The target is the bacterial purine-binding chemotaxis protein CheW.

Target sequence: MKSVIFTLGDKEYGVDISEVREVIRLRPITRIPDTADFVEGVISLRGKVVPLINLRVRLGMDKTVLPKTGRIIITRVDSHSVGVIVDSVADVVSLDQASVTPPDEMLKDAEYLVGVARIGERLIIMTDIGKLLRGDIGSHIKKVHDRVEIRKKE

Starting minibinder sequence: GKIKVTIHPVLKDGVFYLFARVDPGDIYRAFHILDENGNVIKDAPIEEDEKELNKDFVKILKENSGITQDIDEFIKETAKKVYEYQKSQ

Predicted complex (target, then binder):
Amino acid sequence: MKSVIFTLGDKEYGVDISEVREVIRLRPITRIPDTADFVEGVISLRGKVVPLINLRVRLGMDKTVLPKTGRIIITRVDSHSVGVIVDSVADVVSLDQASVTPPDEMLKDAEYLVGVARIGERLIIMTDIGKLLRGDIGSHIKKVHDRVEIRKKE
Amino acid sequence: GKIKVTIHPVLKDGVFYLFARVDPGDIYRAFHILDENGNVIKDAPIEEDEKELNKDFVKILKENSGITQDIDEFIKETAKKVYEYQKSQ
Repeated sequence: MKSVIFTLGDKEYGVDISEVREVIRLRPITRIPDTADFVEGVISLRGKVVPLINLRVRLGMDKTVLPKTGRIIITRVDSHSVGVIVDSVADVVSLDQASVTPPDEMLKDAEYLVGVARIGERLIIMTDIGKLLRGDIGSHIKKVHDRVEIRKKE
Repeated sequence: GKIKVTIHPVLKDGVFYLFARVDPGDIYRAFHILDENGNVIKDAPIEEDEKELNKDFVKILKENSGITQDIDEFIKETAKKVYEYQKSQ
């Protein structure tokens, strides 16, 4: 399987490339009031409004200024595009499924965590971005999309 | 000084994806549906947003890759090669 490697802080994460529609550079973000703290705002992408998730905040990391190397990983949840902000996108690698070690008991409650892969000395935290964007996050994303769609019809 | 472009073909469930990684970390994606023989279906029912992504992909490859043949033919040939490789496994 091929995976997109991205960074948050000094850690490397992986997502199956088939979950990625595109990876774009940061652009001006329109903040939406009264949203969850992990909702950074929205951007316009080819005439569509795309909600952005601050992945550091979603994962309980320290919120920092978005870095110049920042990227938006665009994915699709149901019929809607969603962007996930990451510190950088480093690589695209081929991984054998057998090289992915399932998470230990300390990490089993994070359903979006697939496991850990090793590439030489690099440890890659493999994630399922679809599971990361469902549940409570999914309902917040839907509310943002619904608000934006109503305004566009007016 | 050309921008480095790396191509990553993926065939999954009859859908052919062609990703172009453009240094340092942008990724463009083309999306095509294959028939049972591994040929790209010319008039497949593709949503408008997917068509726009395909146009961007073609533009980036045309402007930045060392591919000398027509990009549409490159996509078709690559899809067929990947299909036949997977079939032989």

Everything said here about binding, structures and outcomes alike, comes from computational prediction rather than measurement.

Trial 1 changes the binder's I to W at position 27. This strand residue lies against target V4 and V23 and makes a backbone hydrogen bond with V23. How does a larger hydrophobic side chain fare here?

Prediction: The substitution is computed to be unfavorable, so the starting design remains the parent sequence. W27 keeps the backbone bond and touches target V23, V89 and V92, but leaves V4. Some contacts appear elsewhere, while the salt bridge from binder D26 to target R71 disappears. The bulky ring may shift the binder's seating.

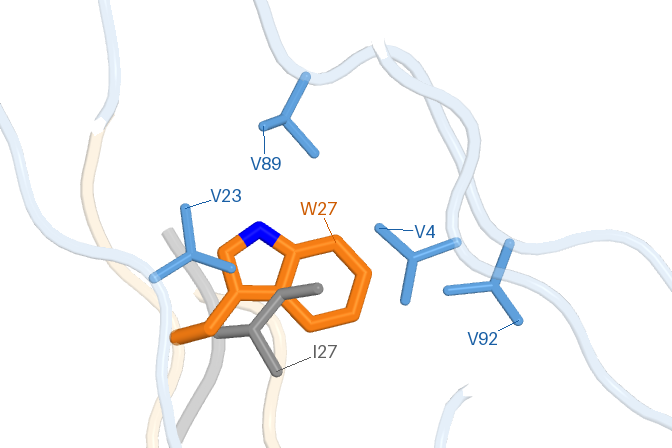
I to W at position 27 near target V4, V23, V89 and V92, with the old side chain gray, the new one orange and target residues blue. Here and below, any dashes link polar atoms that lie close in one sampled model; the text counts only contacts that most of the models share.

Trial 2 combines R to W at position 29 with E to H at position 47. Binder R29, on a strand, rests against the like-charged target R21, and the loop residue E47 forms a salt bridge with target R76. What follows from replacing both charges?

Prediction: The pair is computed to be strongly unfavorable, and the binder can no longer be placed reliably. Losing the salt bridge may contribute, but the two effects cannot be separated.

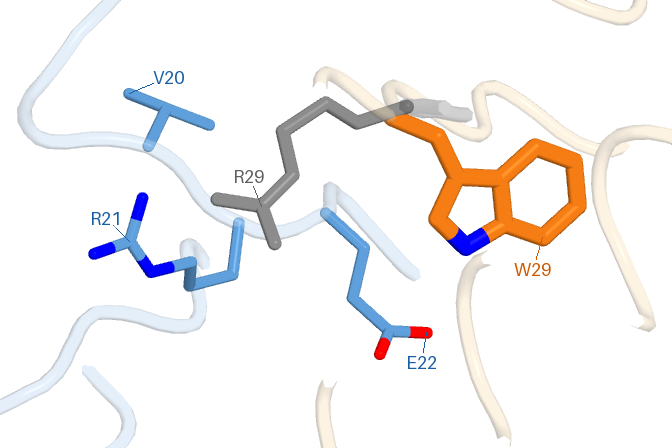
R to W at position 29, with target V20, R21 and E22.

Trial 3 makes H to W at position 8 and P to Y at position 24. The binder's strand residue H8 touches target K2 and V92, while P24, in a loop, only grazes target R25, R71 and V89. What do two large aromatics do?

Prediction: Together they are computed to be highly unfavorable, leaving the binding arrangement uncertain. Crowding or a loosened loop could be responsible, though neither is established.

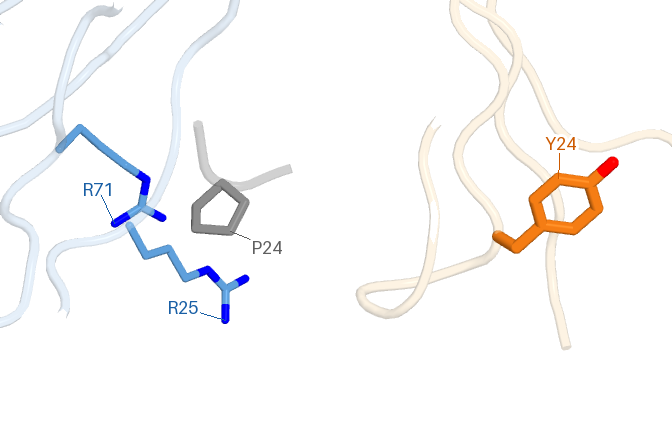
P to Y at position 24 beside target R25 and R71, with the variant laid onto the earlier design's pose.

Trial 4 pairs R to L at position 21 with H to A at position 32, both on binder strands. Binder R21 hydrogen-bonds to the backbone of target A90, and H32 has no lasting target contact. How does the design respond?

Prediction: This combination is computed to be favorable and becomes the parent sequence. L21 rests against target D91 and V92, while A32 makes no steady contact. Leucine plausibly suits the nonpolar surface of V92, but the gain belongs to the pair.

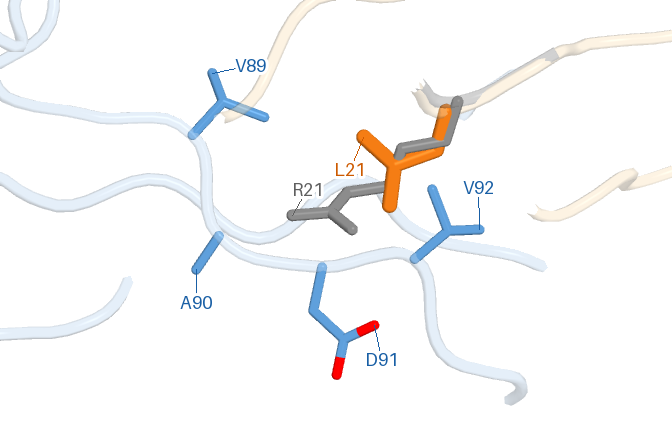
R to L at position 21, with target V89, A90, D91 and V92.

Trial 5 introduces H to F at position 8 and L to K at position 53. In the parent sequence, H8 touches target V92, and the helix residue L53 lies against target E22 and R46. What comes of an added phenyl ring and a positive charge?

Prediction: The result is computed to be very unfavorable. F8 touches target K2 and V92. K53 hydrogen-bonds to the backbone of target R21 but brings its charge near that arginine, and it also touches R46. Binder P9 loses a backbone bond to target K2, and binder L21 leaves V92. Repulsion is a possible cause, although neither substitution is isolated.

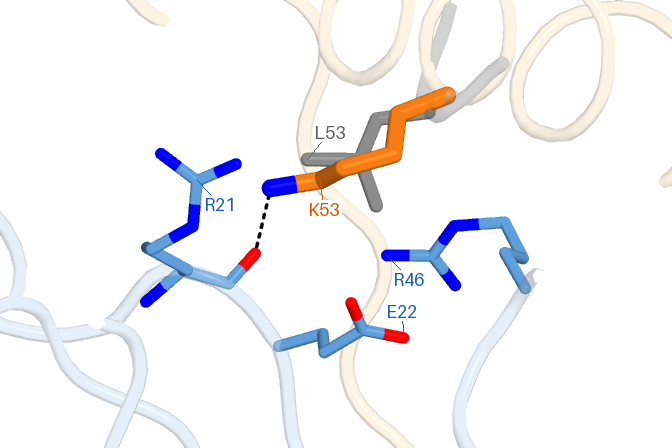
L to K at position 53, with target R21, E22 and R46.

Trial 6 tries H to D at position 8 with L to F at position 21. Binder H8 contacts target V92, and L21 contacts D91 and V92. Does the interface gain or lose?

Prediction: The two are computed to be strongly unfavorable. D8 forms a salt bridge with target K2 but leaves V92, and F21 spreads across target A90, D91 and V92. The backbone bond from binder P9 to target K2 is lost again, which may outweigh the new contacts.

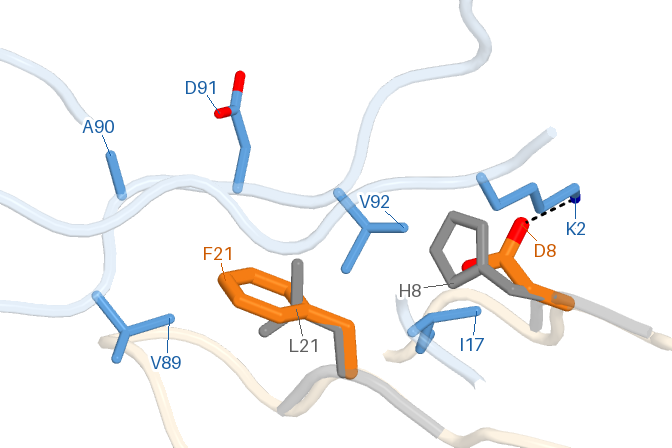
L to F at position 21 and H to D at position 8, with target K2, I17, V89, A90, D91 and V92.

Trial 7 changes I to P at position 33, a binder strand residue with no persistent target contact. What effect does a proline have?

Prediction: Proline is computed to be favorable, and it joins L21 and A32 in the parent sequence. It makes no steady target contact either, so contacts do not explain the gain. Its restricted backbone might influence the binder's own shape.

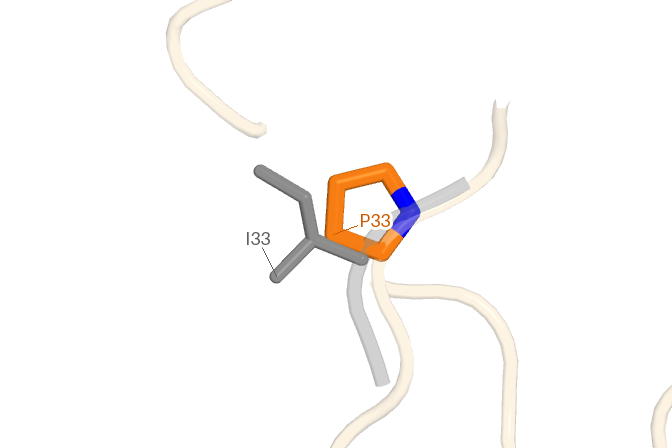
I to P at position 33, with no target residue close enough to be drawn.

Trial 8 swaps R to K at position 29, where the binder's arginine lies against target R21. Are the two basic residues interchangeable?

Prediction: The swap is computed to be unfavorable. K29 still touches target R21 and carries the same charge, so the contacts offer no explanation. Arginine's flat guanidinium group can stack against another arginine, which may be something lysine cannot replace.

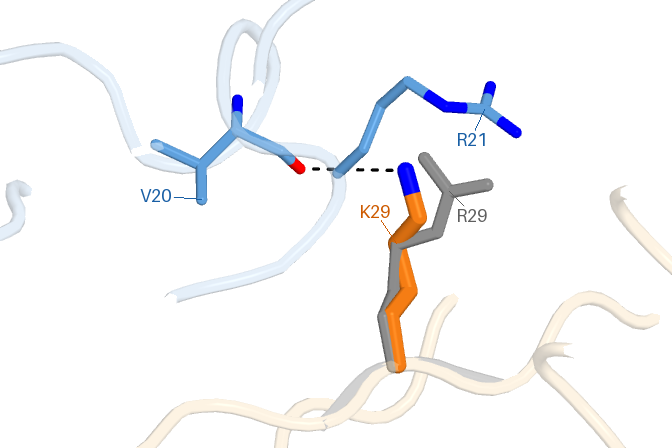
R to K at position 29, with target V20 and R21.

Trial 9 makes L to Q at position 53, where the binder's leucine touches target E22 and R46. How does a neutral polar side chain compare?

Prediction: Glutamine is computed to be about neutral, and the parent sequence keeps leucine. Q53 hydrogen-bonds to target E22 and to the backbone of target R21. These bonds may roughly compensate for the lost packing.

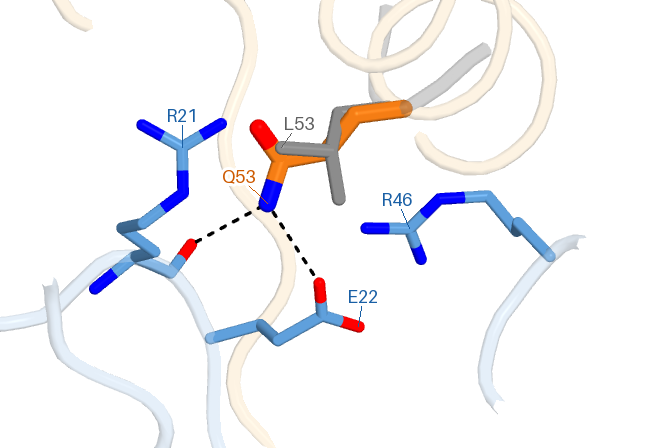
L to Q at position 53, with target R21, E22 and R46.

Trial 10 joins F to I at position 19 with L to E at position 53. The binder's strand residue F19 leans on target I17, and L53 on E22 and R46. What happens with a smaller hydrophobe at one site and an acid at the other?

Prediction: A strongly unfavorable change is computed. I19 still touches target I17. E53 forms a salt bridge with target R21 but sits near the like-charged E22, and binder D49 trades target R46 for K48. This mixed patch may accommodate either charge poorly, but E53, like K53, comes with a second substitution.

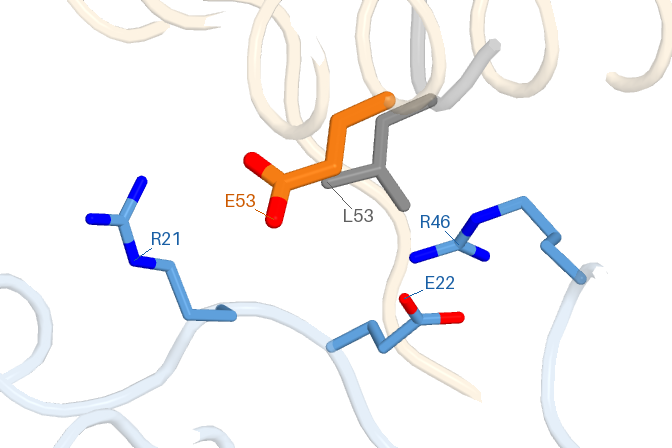
L to E at position 53, with target R21, E22 and R46.

Trial 11 changes E to Y at position 47, where the binder's loop forms a salt bridge with target R76. Can an aromatic ring do the same job?

Prediction: On its own, this substitution is computed to be highly unfavorable. Y47 lies against target R76, but the salt bridge is gone, and contacts gained by binder H8 and P24 do not offset it. The negative charge probably matters, which also fits the result involving H47.

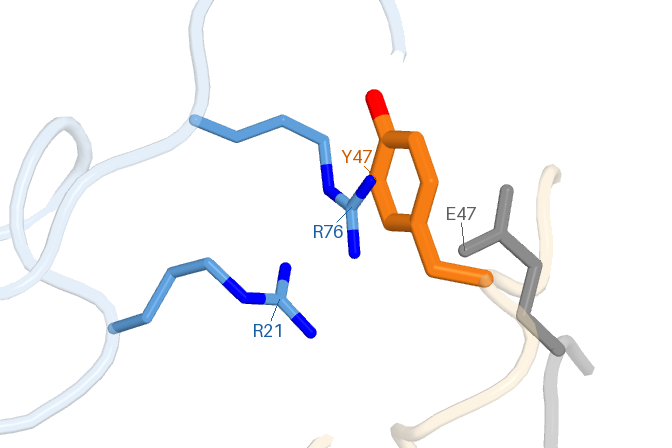
E to Y at position 47 near target R21 and R76, with the old binder laid onto the new pose.

Trial 12 tests H to Y at position 8, where the binder's histidine touches target V92. What does this ring do by itself?

Prediction: The change is computed to make little difference and is not carried forward. Y8 touches target K2 and V92, while binder L21 loses V92, perhaps an even trade. An aromatic can evidently fit here, so the earlier losses involving F8 and W8 may owe something to their partner substitutions.

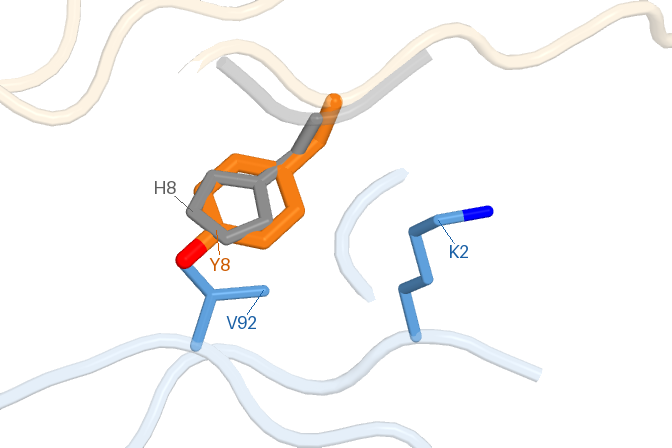
H to Y at position 8, with target K2 and V92.

Trial 13 makes L to G at position 53, removing the binder side chain that meets target E22 and R46. Does its presence matter?

Prediction: Glycine is computed to be unfavorable. G53 has no steady target contact, although binder D56 gains a salt bridge with target R46. Unlike glutamine, glycine offers nothing in place of leucine's packing, and it may also weaken the helix.

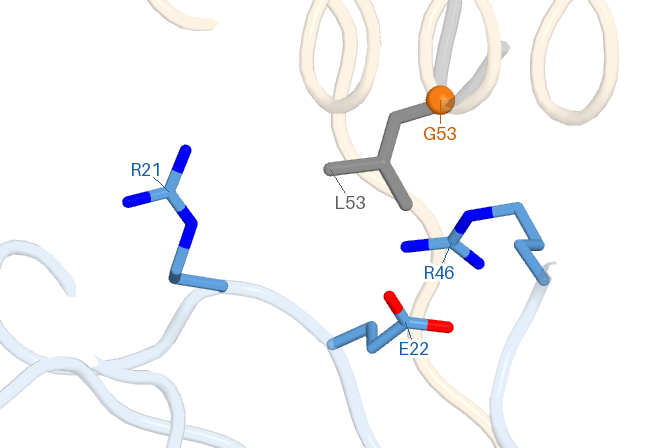
L to G at position 53, with target R21, E22 and R46.

Trial 14 changes R to L at position 29, where the binder's arginine sits against target R21. What is the effect of removing only this like charge?

Prediction: The effect is computed to be strongly unfavorable, and no dependable binding arrangement emerges. Together with the K29 and W29 results, this suggests that arginine supplies a fit worth more than any repulsion it causes.

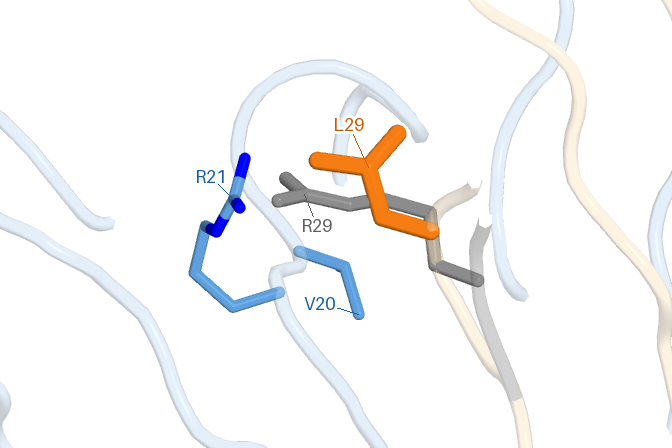
R to L at position 29, with target V20 and R21.

Trial 15 combines K to T at position 12 with L to H at position 21. The binder's strand residue K12 hydrogen-bonds to target S18, and L21 rests on D91 and V92. How do the replacements fare?

Prediction: They are computed to be unfavorable as a pair. T12 makes no steady target contact, while H21 retains both of leucine's partners. The lost hydrogen bond, the more polar residue beside V92, or both could account for it.

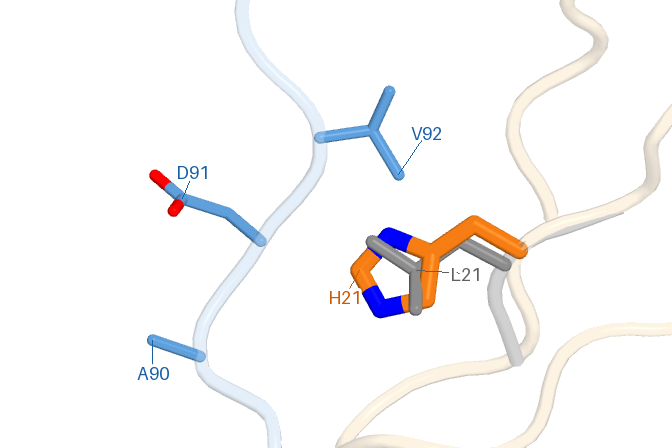
L to H at position 21, with target A90, D91 and V92.

Trial 16 makes P to R at position 9, a binder strand residue whose backbone hydrogen-bonds to target K2. Does the side chain matter at a backbone contact?

Prediction: Arginine is computed to be very unfavorable, and the binder's placement becomes uncertain. Proline may hold the backbone in position for that bond, and a positive charge near target K2 could also interfere.

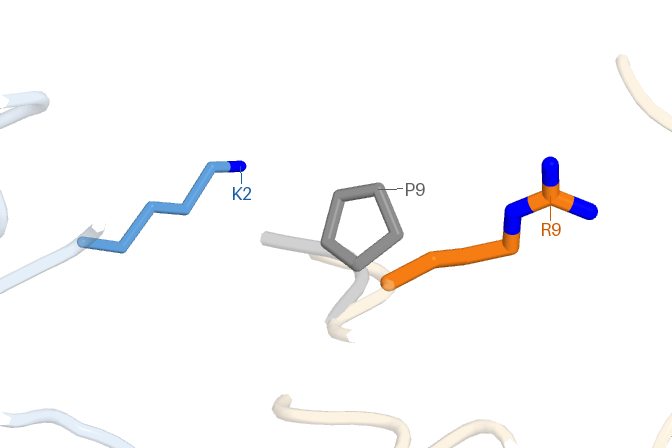
P to R at position 9, with target K2.

Trial 17 changes E to M at position 52, a binder helix residue lying against target R46. How much does its charge count?

Prediction: Methionine is computed to be essentially neutral, so the parent sequence stands. M52 also touches target R46, suggesting that this contact depends more on a long side chain than on charge.

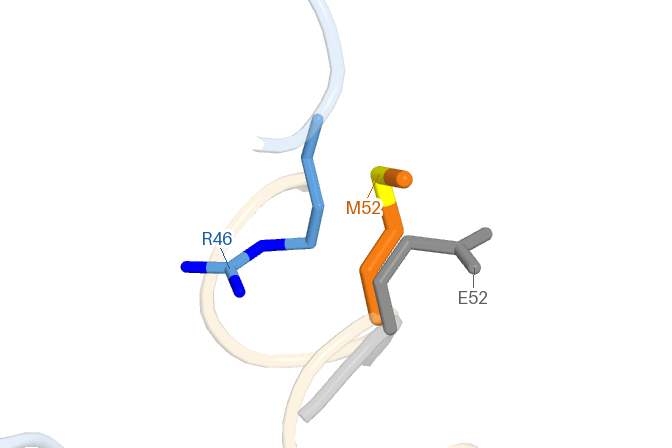
E to M at position 52, with target R46.

The best design carries R to L at position 21, H to A at position 32 and I to P at position 33. It is computed to be much more favorable than the start, and its interface is predicted with confidence.

Final sequence: GKIKVTIHPVLKDGVFYLFALVDPGDIYRAFAPLDENGNVIKDAPIEEDEKELNKDFVKILKENSGITQDIDEFIKETAKKVYEYQKSQ

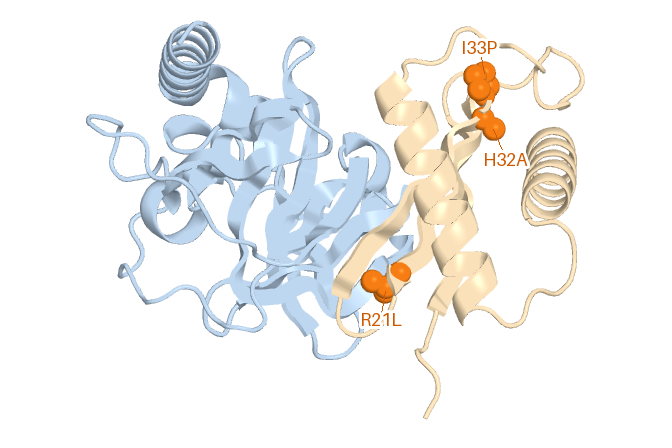
The whole final complex, with the target pale blue, the binder pale orange and side chains that differ from the start as orange spheres.

Against CheW, the predictions favor a binder that combines backbone hydrogen bonds with well-fitted hydrophobic side chains. Binder I27 bonds to the backbone of target V23 and covers V4 and V23, while P9 bonds to target K2. Binder F19 meets target I17, L21 meets D91 and V92, and K12 hydrogen-bonds to S18, though these three positions are varied only in pairs of substitutions. Histidine or tyrosine serves at binder position 8 beside target V92. Away from the interface, the favored design retains A32 and P33.

The target's arginines are met largely by acids: binder D26 pairs with target R25 and R71, E47 with R76, D49 with R21 and R46, and E50 with R21. Of these, only E47 is tested, and its charge appears important. Binder position 29 nevertheless prefers arginine against target R21. Position 53 suits uncharged leucine or glutamine, and position 52 accepts glutamate or methionine.

The predictions argue against tryptophan at binder position 27, glycine at 53, and replacing P9, R29 or E47. More tentatively, they also discourage either charge at position 53.